Designing a nanobody against acylphosphatase

The target is a Bacillaceae acylphosphatase: MNIRIHLKMKGHVQGVGFRQFTQLTAIEYGLTGWVRNCEDGSVEVEVEGPKPRVDTFVSTLRKGPHRFSHVDSVEIAHKSALENDKQFKIQH

The starting nanobody, numbered sequentially rather than by an antibody scheme, is: EVQLVESGGGLVQPGGSLRLSCAASGRTSSIFPVGWFRQAPGQEREFVALIFLRYGVTDYSDSAKGRFTISRDNAKNTVYLQMNSLKPEDTGVYFCAARESIDGDEEYWGQGTQVTVSS

In silico complex, binder last:
């Protein structure tokens, strides 16, 4: 069963390779959606795919690309509808 | 285990160029994100550039964008950092680091190579 969630990730997540890490993690797990930097210093993600893979994706993002990134908190919202994205994009 | 050895540092005038190398040995079978980090005197170590070897995808810090290029030679298990238009503020010890896999916890660090940008 496919789900779509929205994530707002706070911490030291901008300027540290986090968006590319997010995109590649999504590709590894066969997930679609997008990631962007927010003006408040957070990173926003929407991700869609099979629930077990989405759950693993969130767990992997909390680790980050290296020890100089740090995820302090993740706000998760479940979307009511799928978007059927064809790829995982980095957006602005 | 992965071992990393940096080379290519040195003294260069402002506006000059250097190419750093990060040679990896050991296990290379998994996804292998490699990054460059630097530590200036009196400062904390900071991110410079990252490459995800399997995909060739790169990212840069704001200070590196437009001046530095990270690249790879998979046959030699080597990652490069081409640094152009060097400034005195780029002075510091440059480290490469690698992560075992995209979802792994192990990080491996080299010993560092000194880059000095001075007149």
């Amino acid at each position: 069963m496919n789900i779509r969630i929205h994530l707002k990730m706070k911490g030291h997540v901008q300027g540290v390779g986090f968006r590319q890490f997010t995109q590649l993690t999504a590709i590894e797990y066969g997930l679609t959606g997008w990631v962007r930097n927010c003006e408040d210093g957070s990173v926003e993600v929407e991700v869609e795919g099979p629930k077990p893979r989405v759950d693993t994706f969130v767990s992997t993002l909390r680790k980050g690309p290296h020890r100089f990134s740090h995820v302090d908190s993740v706000e998760i919202a479940h979307k009511s509808a799928l978007e059927n994205d064809k790829q995982f994009k980095i957006q602005h | 285990e992965v071992q990393l050895v940096e080379s290519g540092g040195g003294l260069v005038q402002p506006g000059g160029s250097l190419r750093l190398s990060c040679a990896a040995s050991g296990r290379t079978s998994s996804i292998f994100p490699v990054g460059w980090f630097r530590q200036a005197p009196g400062q904390e170590r900071e991110f410079v550039a990252l490459i995800f070897l399997r995909y060739g995808v790169t990212d840069y810090s704001d200070s590196a964008k437009g001046r530095f290029t990270i690249s790879r030679d998979n046959a030699k298990n080597t990652v490069y950092l081409q640094m152009n238009s060097l400034k005195p503020e780029d002075t510091g010890v440059y480290f490469c680091a690698a992560r075992e896999s995209i979802d792994g916890d192990e990080e491996y660090w080299g010993q560092g190579t000194q880059v000095t940008v001075s007149s």

Every structure and every gain or loss of binding here is computed, not measured.

Q: The first step is Tyr55→Met + Thr58→Arg, in the binder's CDR2 loop. Tyr55 rests against target Leu24 and Glu28, hydrogen-bonding to the latter, while Thr58 grazes target Gln20. Does predicted binding go down?

A: Yes, it goes down, so the starting sequence remains the working design. Met55 keeps only target Leu24, Arg58 stays peripheral, and binder Glu107 loses touch with target His66. Methionine cannot replace tyrosine's hydrogen bond, which may contribute.

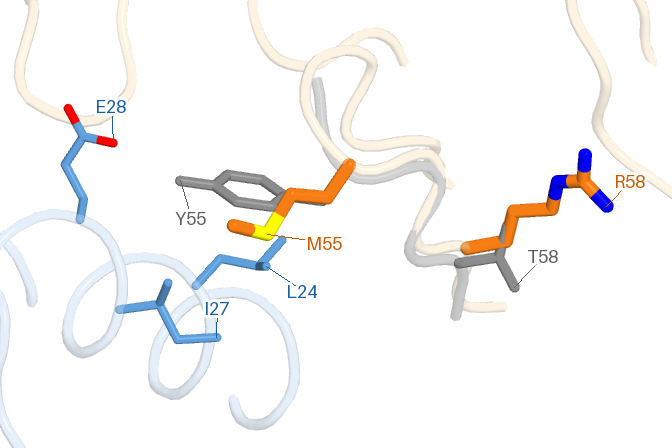
Tyr55→Met + Thr58→Arg, with old side chains gray, new ones orange, and target Leu24, Ile27 and Glu28 blue. Throughout, dashed lines are the polar contacts of just the one model drawn; the text follows the consensus of the predictions, so the two can differ.

Q: Also in CDR2, Phe52 lies against target Gln20, Phe21 and Leu24, while Tyr55 bonds to target Glu28. Does Phe52→Ala + Tyr55→Arg improve predicted binding?

A: No, it is a large regression, and no reliable pose emerges. Removing both aromatic rings probably strips too much packing from this target helix.

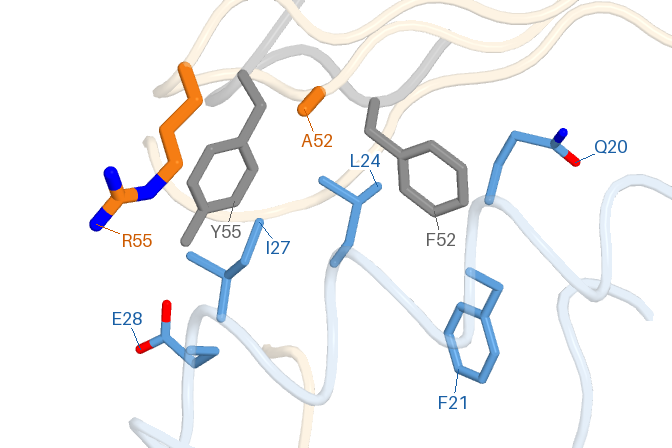
Phe52→Ala + Tyr55→Arg beside target Gln20, Phe21, Leu24 and Glu28.

Q: In CDR3, Arg99 hydrogen-bonds to the backbone of target Gly64, and Asp105 forms a salt bridge with target Lys63. With Arg99→Tyr + Asp105→Tyr, would predicted binding remain the same?

A: No, it would decrease sharply. The complex cannot be modelled with confidence, perhaps because bulky, neutral rings substitute poorly for these charged groups.

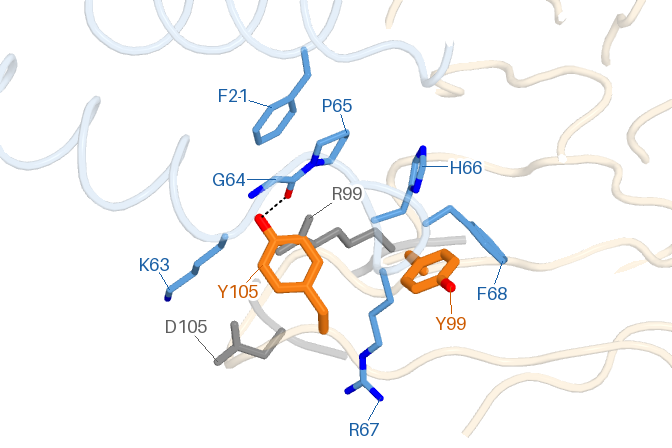
Arg99→Tyr + Asp105→Tyr with target Phe21 and Lys63 through Phe68.

Q: Phe52 and its CDR2 neighbor Val57 both touch target Gln20 and Leu24. In predicted binding, is Phe52→Leu + Val57→Ile an improvement or a regression?

A: An improvement, and it becomes the working design. Leu52 keeps target Leu24, and Ile57 just brushes target Ile27. In CDR1, Phe32 and Pro33 now reach target Leu24, with Phe32 also meeting target Glu28. Some framework contacts and the bond from Arg99 to target Gly64 disappear. The binder seems to settle differently, bringing CDR1 into play.

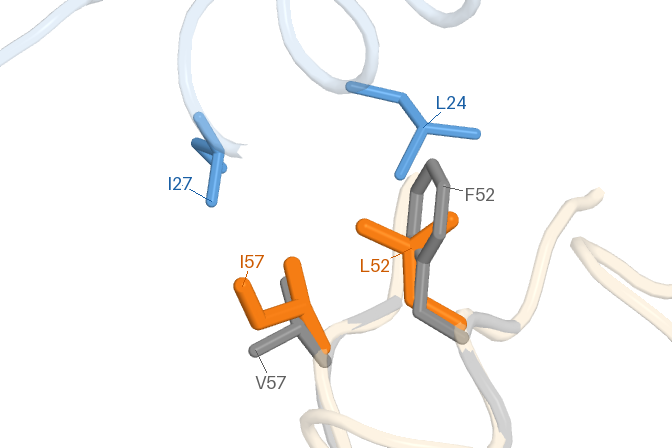
Phe52→Leu + Val57→Ile near target Leu24 and Ile27, with the old binder overlaid on the new pose.

Q: Leu52 touches target Leu24, while Ile102 in CDR3 sits among target Phe21, Leu24, Thr25 and Glu28. True or false: Leu52→Val + Ile102→Val would cost some predicted binding.

A: False; it gains a great deal, and both mutations are kept. The valines retain those partners. Binder Leu50 gains contact with target Leu24, Tyr55 settles against target Glu28, and Asp103 hydrogen-bonds to target Tyr29. Smaller side chains may let the surfaces fit more closely, though neither mutation can be credited alone.

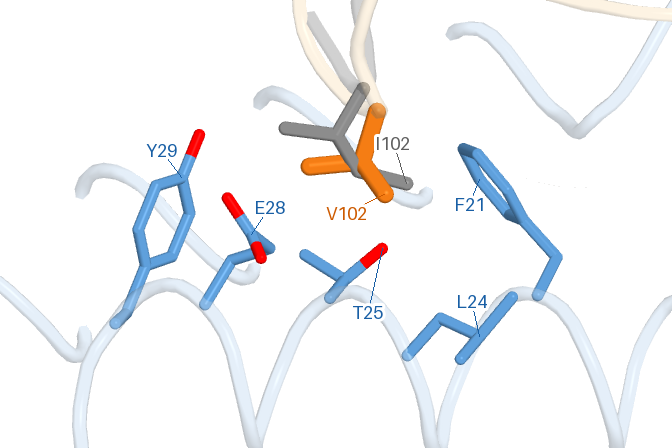
Ile102→Val among target Phe21, Leu24, Thr25 and Glu28.

Q: Tyr55 now touches target Ile27 and bonds to target Glu28, and Val102 sits against the same helix. How does predicted affinity change with Tyr55→Arg + Val102→Ile?

A: It falls steeply, leaving no trustworthy pose. Arginine might seem a natural partner for glutamate, but both steps containing Arg55 fare badly. The extra bulk at position 102 may share the blame.

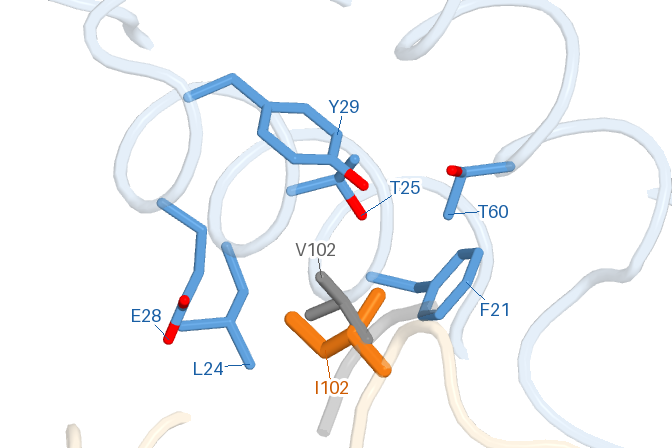
Val102→Ile among target Phe21, Leu24, Thr25 and Glu28.

Q: Arg54 in CDR2 forms a salt bridge with target Glu28. After Arg54→Asn, does predicted binding go down?

A: Yes, a long way, and the binder's placement becomes uncertain. Asparagine is shorter and uncharged, so this lone mutation suggests that the salt bridge is an important anchor.

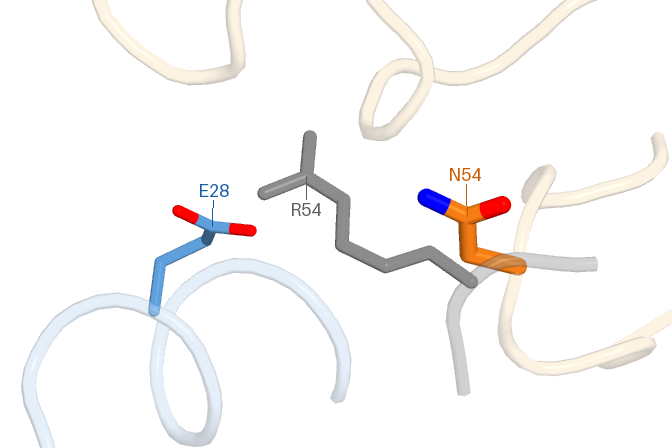
Arg54→Asn beside target Glu28.

Q: Asp59 in CDR2 touches target Gln20 and hydrogen-bonds to it. Does Asp59→Asn improve predicted binding?

A: Yes, and Asn59 joins the working design. It still touches target Gln20 but loses the hydrogen bond, and binder Leu50 leaves target Leu24. The contacts do not explain the gain; possibly a neutral amide is easier to shield from water than a charge.

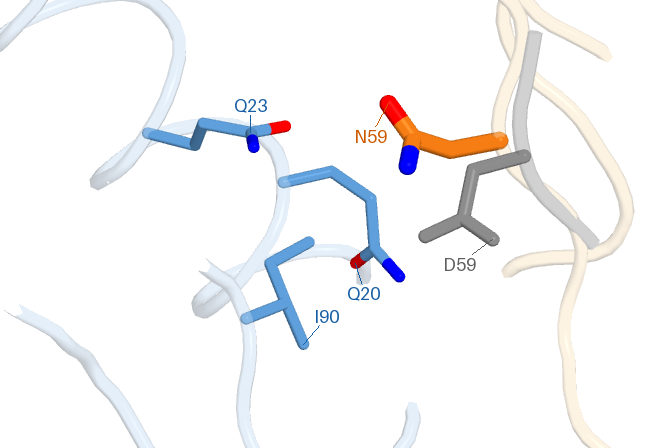
Asp59→Asn with target Gln20, Gln23 and Ile90.

Q: Arg99 now bonds to the backbone of target Pro65. Glu107, also in CDR3, lies against target His66 and Arg67, holding the latter by a salt bridge and a hydrogen bond to its backbone. Would Arg99→Leu + Glu107→Pro leave predicted binding the same?

A: No, it would drop greatly, with no dependable pose. Neither new side chain can make those polar bonds, and proline may also distort the loop.

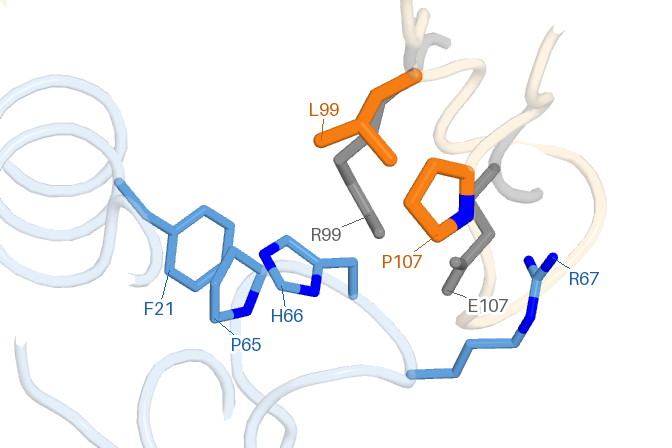
Arg99→Leu + Glu107→Pro, overlaid on the earlier pose, near target Pro65, His66 and Arg67.

Q: Phe32 in CDR1 and Val102 in CDR3 both contact target Leu24 and Glu28. Is Phe32→Trp + Val102→Ile a predicted improvement or a regression?

A: A regression. Trp32 makes no lasting contact with the target, while Ile102 keeps valine's partners and binder Leu50 regains target Leu24. The larger ring may not fit where phenylalanine does, though its effect is not isolated.

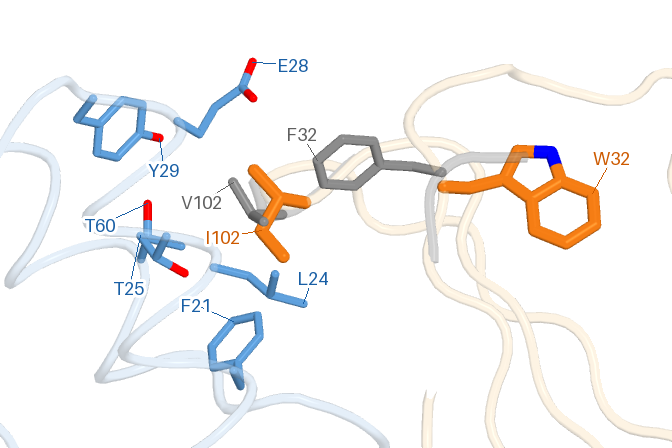
Phe32→Trp + Val102→Ile with target Phe21, Leu24, Thr25 and Glu28.

Q: Val102 nestles among target Phe21, Leu24, Thr25 and Glu28. True or false: Val102→Ser would cost some predicted binding.

A: True, and much is lost. Ser102 hydrogen-bonds to target Thr25 and Glu28 but leaves target Leu24. Binder Tyr55 and Asp103 lose their bonds to target Glu28 and Lys63, respectively. The new hydrogen bonds apparently cannot repay the lost nonpolar packing and the disturbed neighbors.

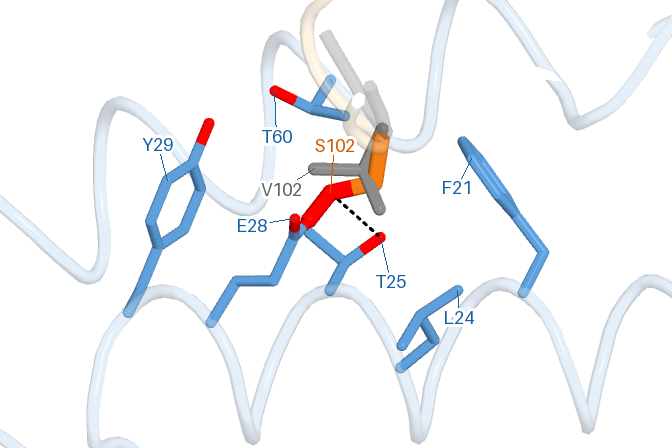
Val102→Ser among target Phe21, Leu24, Thr25 and Glu28.

Q: Pro33 in CDR1 leans on target Leu24. What happens to predicted affinity with Pro33→Leu?

A: It falls. Leu33 still reaches target Leu24, but Val102 loses target Phe21, and added polar links to target Gln23 and Lys63 do not compensate. Proline's compact, rigid ring may help shape the loop.

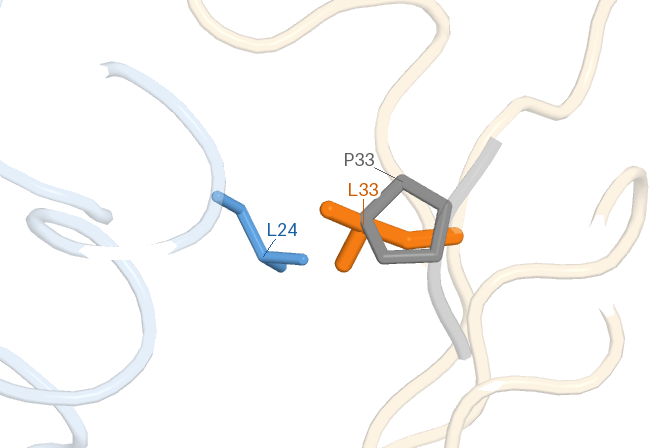
Pro33→Leu beside target Leu24.

Q: Val102 sits against the target helix bearing Leu24, and Glu107 pairs with target Arg67. After Val102→Ile + Glu107→Asp, does predicted binding go down?

A: Yes, sharply. Asp107 keeps the bond to the backbone of target Arg67 but loses the salt bridge, probably for lack of reach. Ile102 and Pro33 both miss target Leu24, and Asp103 loses its bond to target Tyr29. Conservative mutations can still upset a close fit.

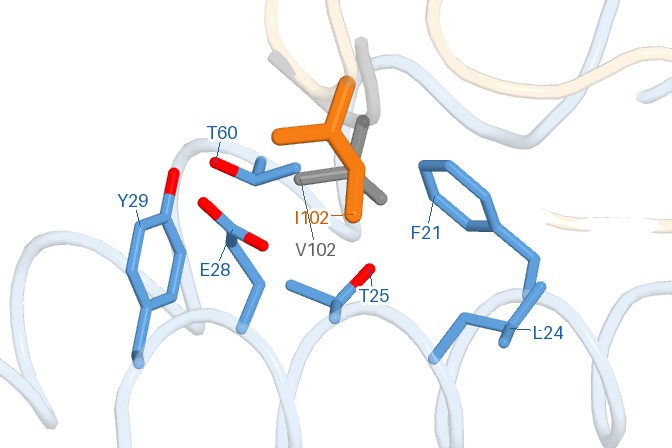
Val102→Ile with target Phe21, Leu24, Glu28 and Tyr29.

Q: Asn59 touches target Gln20, and Val102 lies farther along that helix. Does Asn59→Asp + Val102→Leu improve predicted binding?

A: No, it is a large regression. Asp59 adds contact with target Gly17 and Leu102 with target Tyr29, but Asp103 loses its bond to that tyrosine and Phe32 leaves target Leu24. This step undoes the earlier gain at position 59, and leucine may also crowd its neighbors.

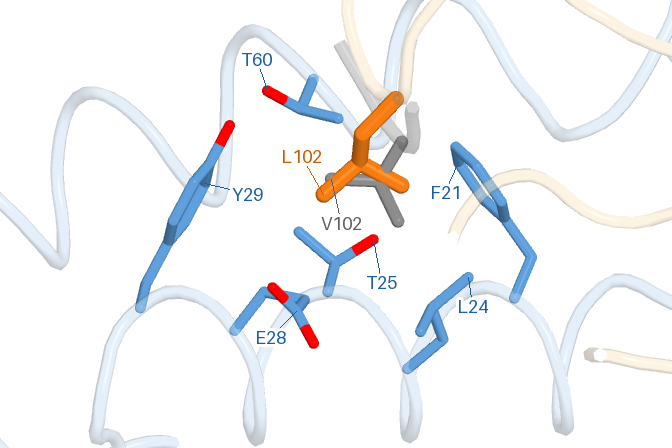
Val102→Leu among target Phe21, Leu24, Glu28 and Tyr29.

Q: Asp103 in CDR3 hydrogen-bonds to target Tyr29 and, through its own backbone, to target Lys63; Glu107 holds target Arg67. With Asp103→Tyr + Glu107→Ser, would predicted binding remain the same?

A: No, it would decrease greatly. Tyr103 rests on target Tyr29 and bonds to target Glu28 instead, while Ser107 only skims target His66. Giving up both acidic anchors probably outweighs the new contacts.

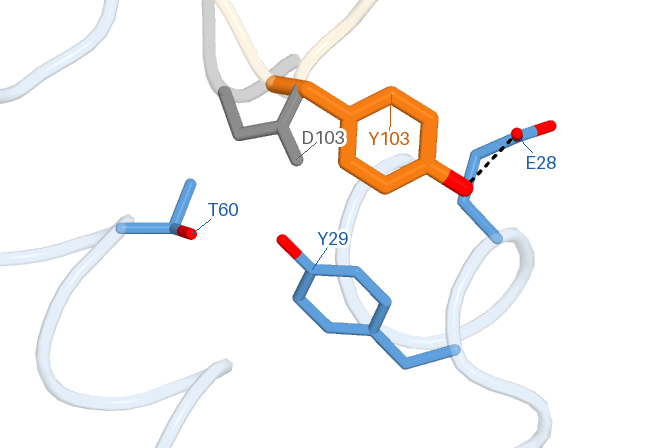
Asp103→Tyr near target Glu28, Tyr29 and Thr60.

Q: Pro33 touches target Leu24, and Arg54 pairs with target Glu28. Is Pro33→Ala + Arg54→Gln a predicted improvement or a regression?

A: A regression. Neither new residue contacts the target consistently, and Val102 loses target Phe21. The missing ring and missing charge may both matter, as the single mutations at these positions suggest.

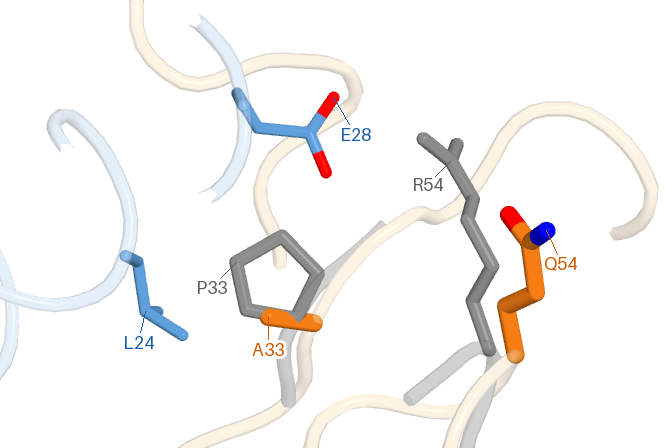
Pro33→Ala + Arg54→Gln near target Leu24 and Glu28.

Q: Asn59 meets target Gln20, while Asp103 bonds to target Tyr29 and Lys63. True or false: Asn59→Gln + Asp103→Tyr would cost some predicted binding.

A: True. Gln59 keeps its contact and adds a hydrogen bond to target Gln23, but Tyr103 trades aspartate's bonds for packing against target Glu28 and Tyr29. That trade is a plausible cause, although Tyr103 is never tested alone.

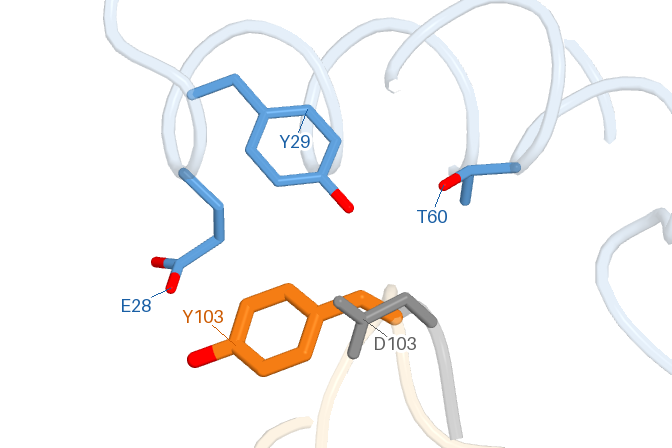
Asp103→Tyr beside target Glu28, Tyr29 and Thr60.

Q: Pro33 rests its ring against target Leu24. How does predicted affinity respond to Pro33→Ser?

A: It falls steeply, and no convincing pose is found. Small, polar serine probably supplies neither proline's nonpolar surface nor its restraint on CDR1.

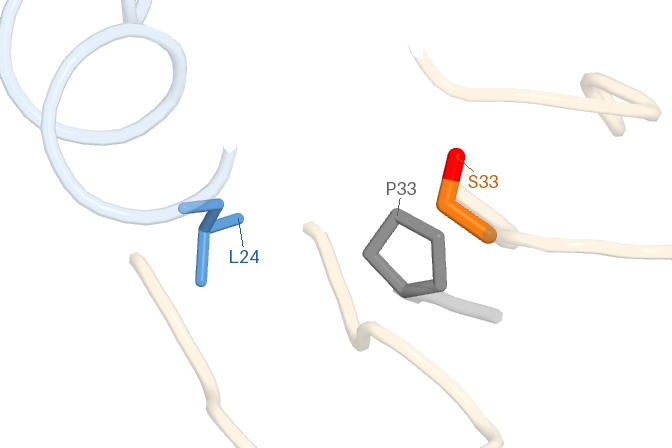
Pro33→Ser beside target Leu24.

Q: Glu107 engages the target loop at His66 and Arg67. After Glu107→Ile, does predicted binding go down?

A: Yes, by a wide margin. The binder adopts a different pose, with Ile107 against target Phe21 and Leu24. This suggests that glutamate's polar bonds help set the binder's orientation.

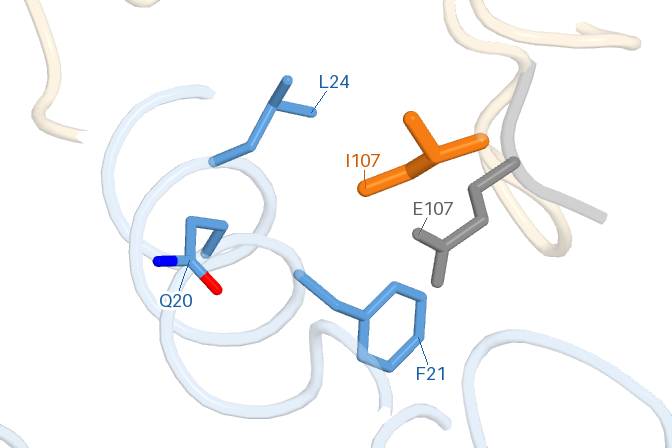
Glu107→Ile near target Gln20, Phe21 and Leu24, with the old binder overlaid on the new pose.

The best design overall carries Phe52→Val + Val57→Ile + Asp59→Asn + Ile102→Val. Its interface is modelled with confidence, and it is predicted to bind far better than the start: EVQLVESGGGLVQPGGSLRLSCAASGRTSSIFPVGWFRQAPGQEREFVALIVLRYGITNYSDSAKGRFTISRDNAKNTVYLQMNSLKPEDTGVYFCAARESVDGDEEYWGQGTQVTVSS

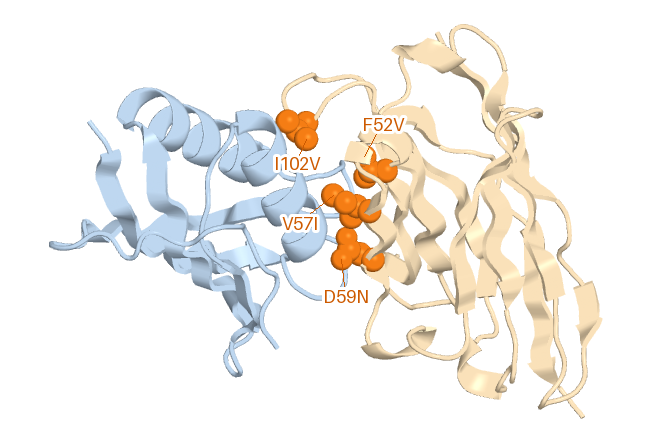
The final complex, with the target pale blue, the binder pale orange, and side chains that differ from the start as orange spheres.

The predictions favor a close, nonpolar fit around target Leu24, supplied by binder Phe32, Pro33, Val52 and Val102. Proline outperforms every replacement tried at position 33. Position 102 appears to suit a small hydrophobic side chain: serine fares badly, and isoleucine and leucine lose out, though always alongside other mutations.

Around that patch, the predictions favor specific polar partners: positive Arg54 and hydrogen-bonding Tyr55 for target Glu28, Asp103 for target Tyr29 and Lys63, and neutral Asn59 over aspartate beside target Gln20. On the target loop from Pro65 to Phe68, they favor keeping Arg99 and the long, acidic Glu107, with framework Phe37, Arg45 and Trp109 packed alongside.

The changes to avoid, by these predictions, are removing the charge at binder position 54 or 107, replacing Pro33, and putting bulkier or polar side chains into the nonpolar patch. Extra contacts alone are a poor guide: a salt bridge from binder Asp105 to target Lys63 returns in several losing variants and is absent from the best design.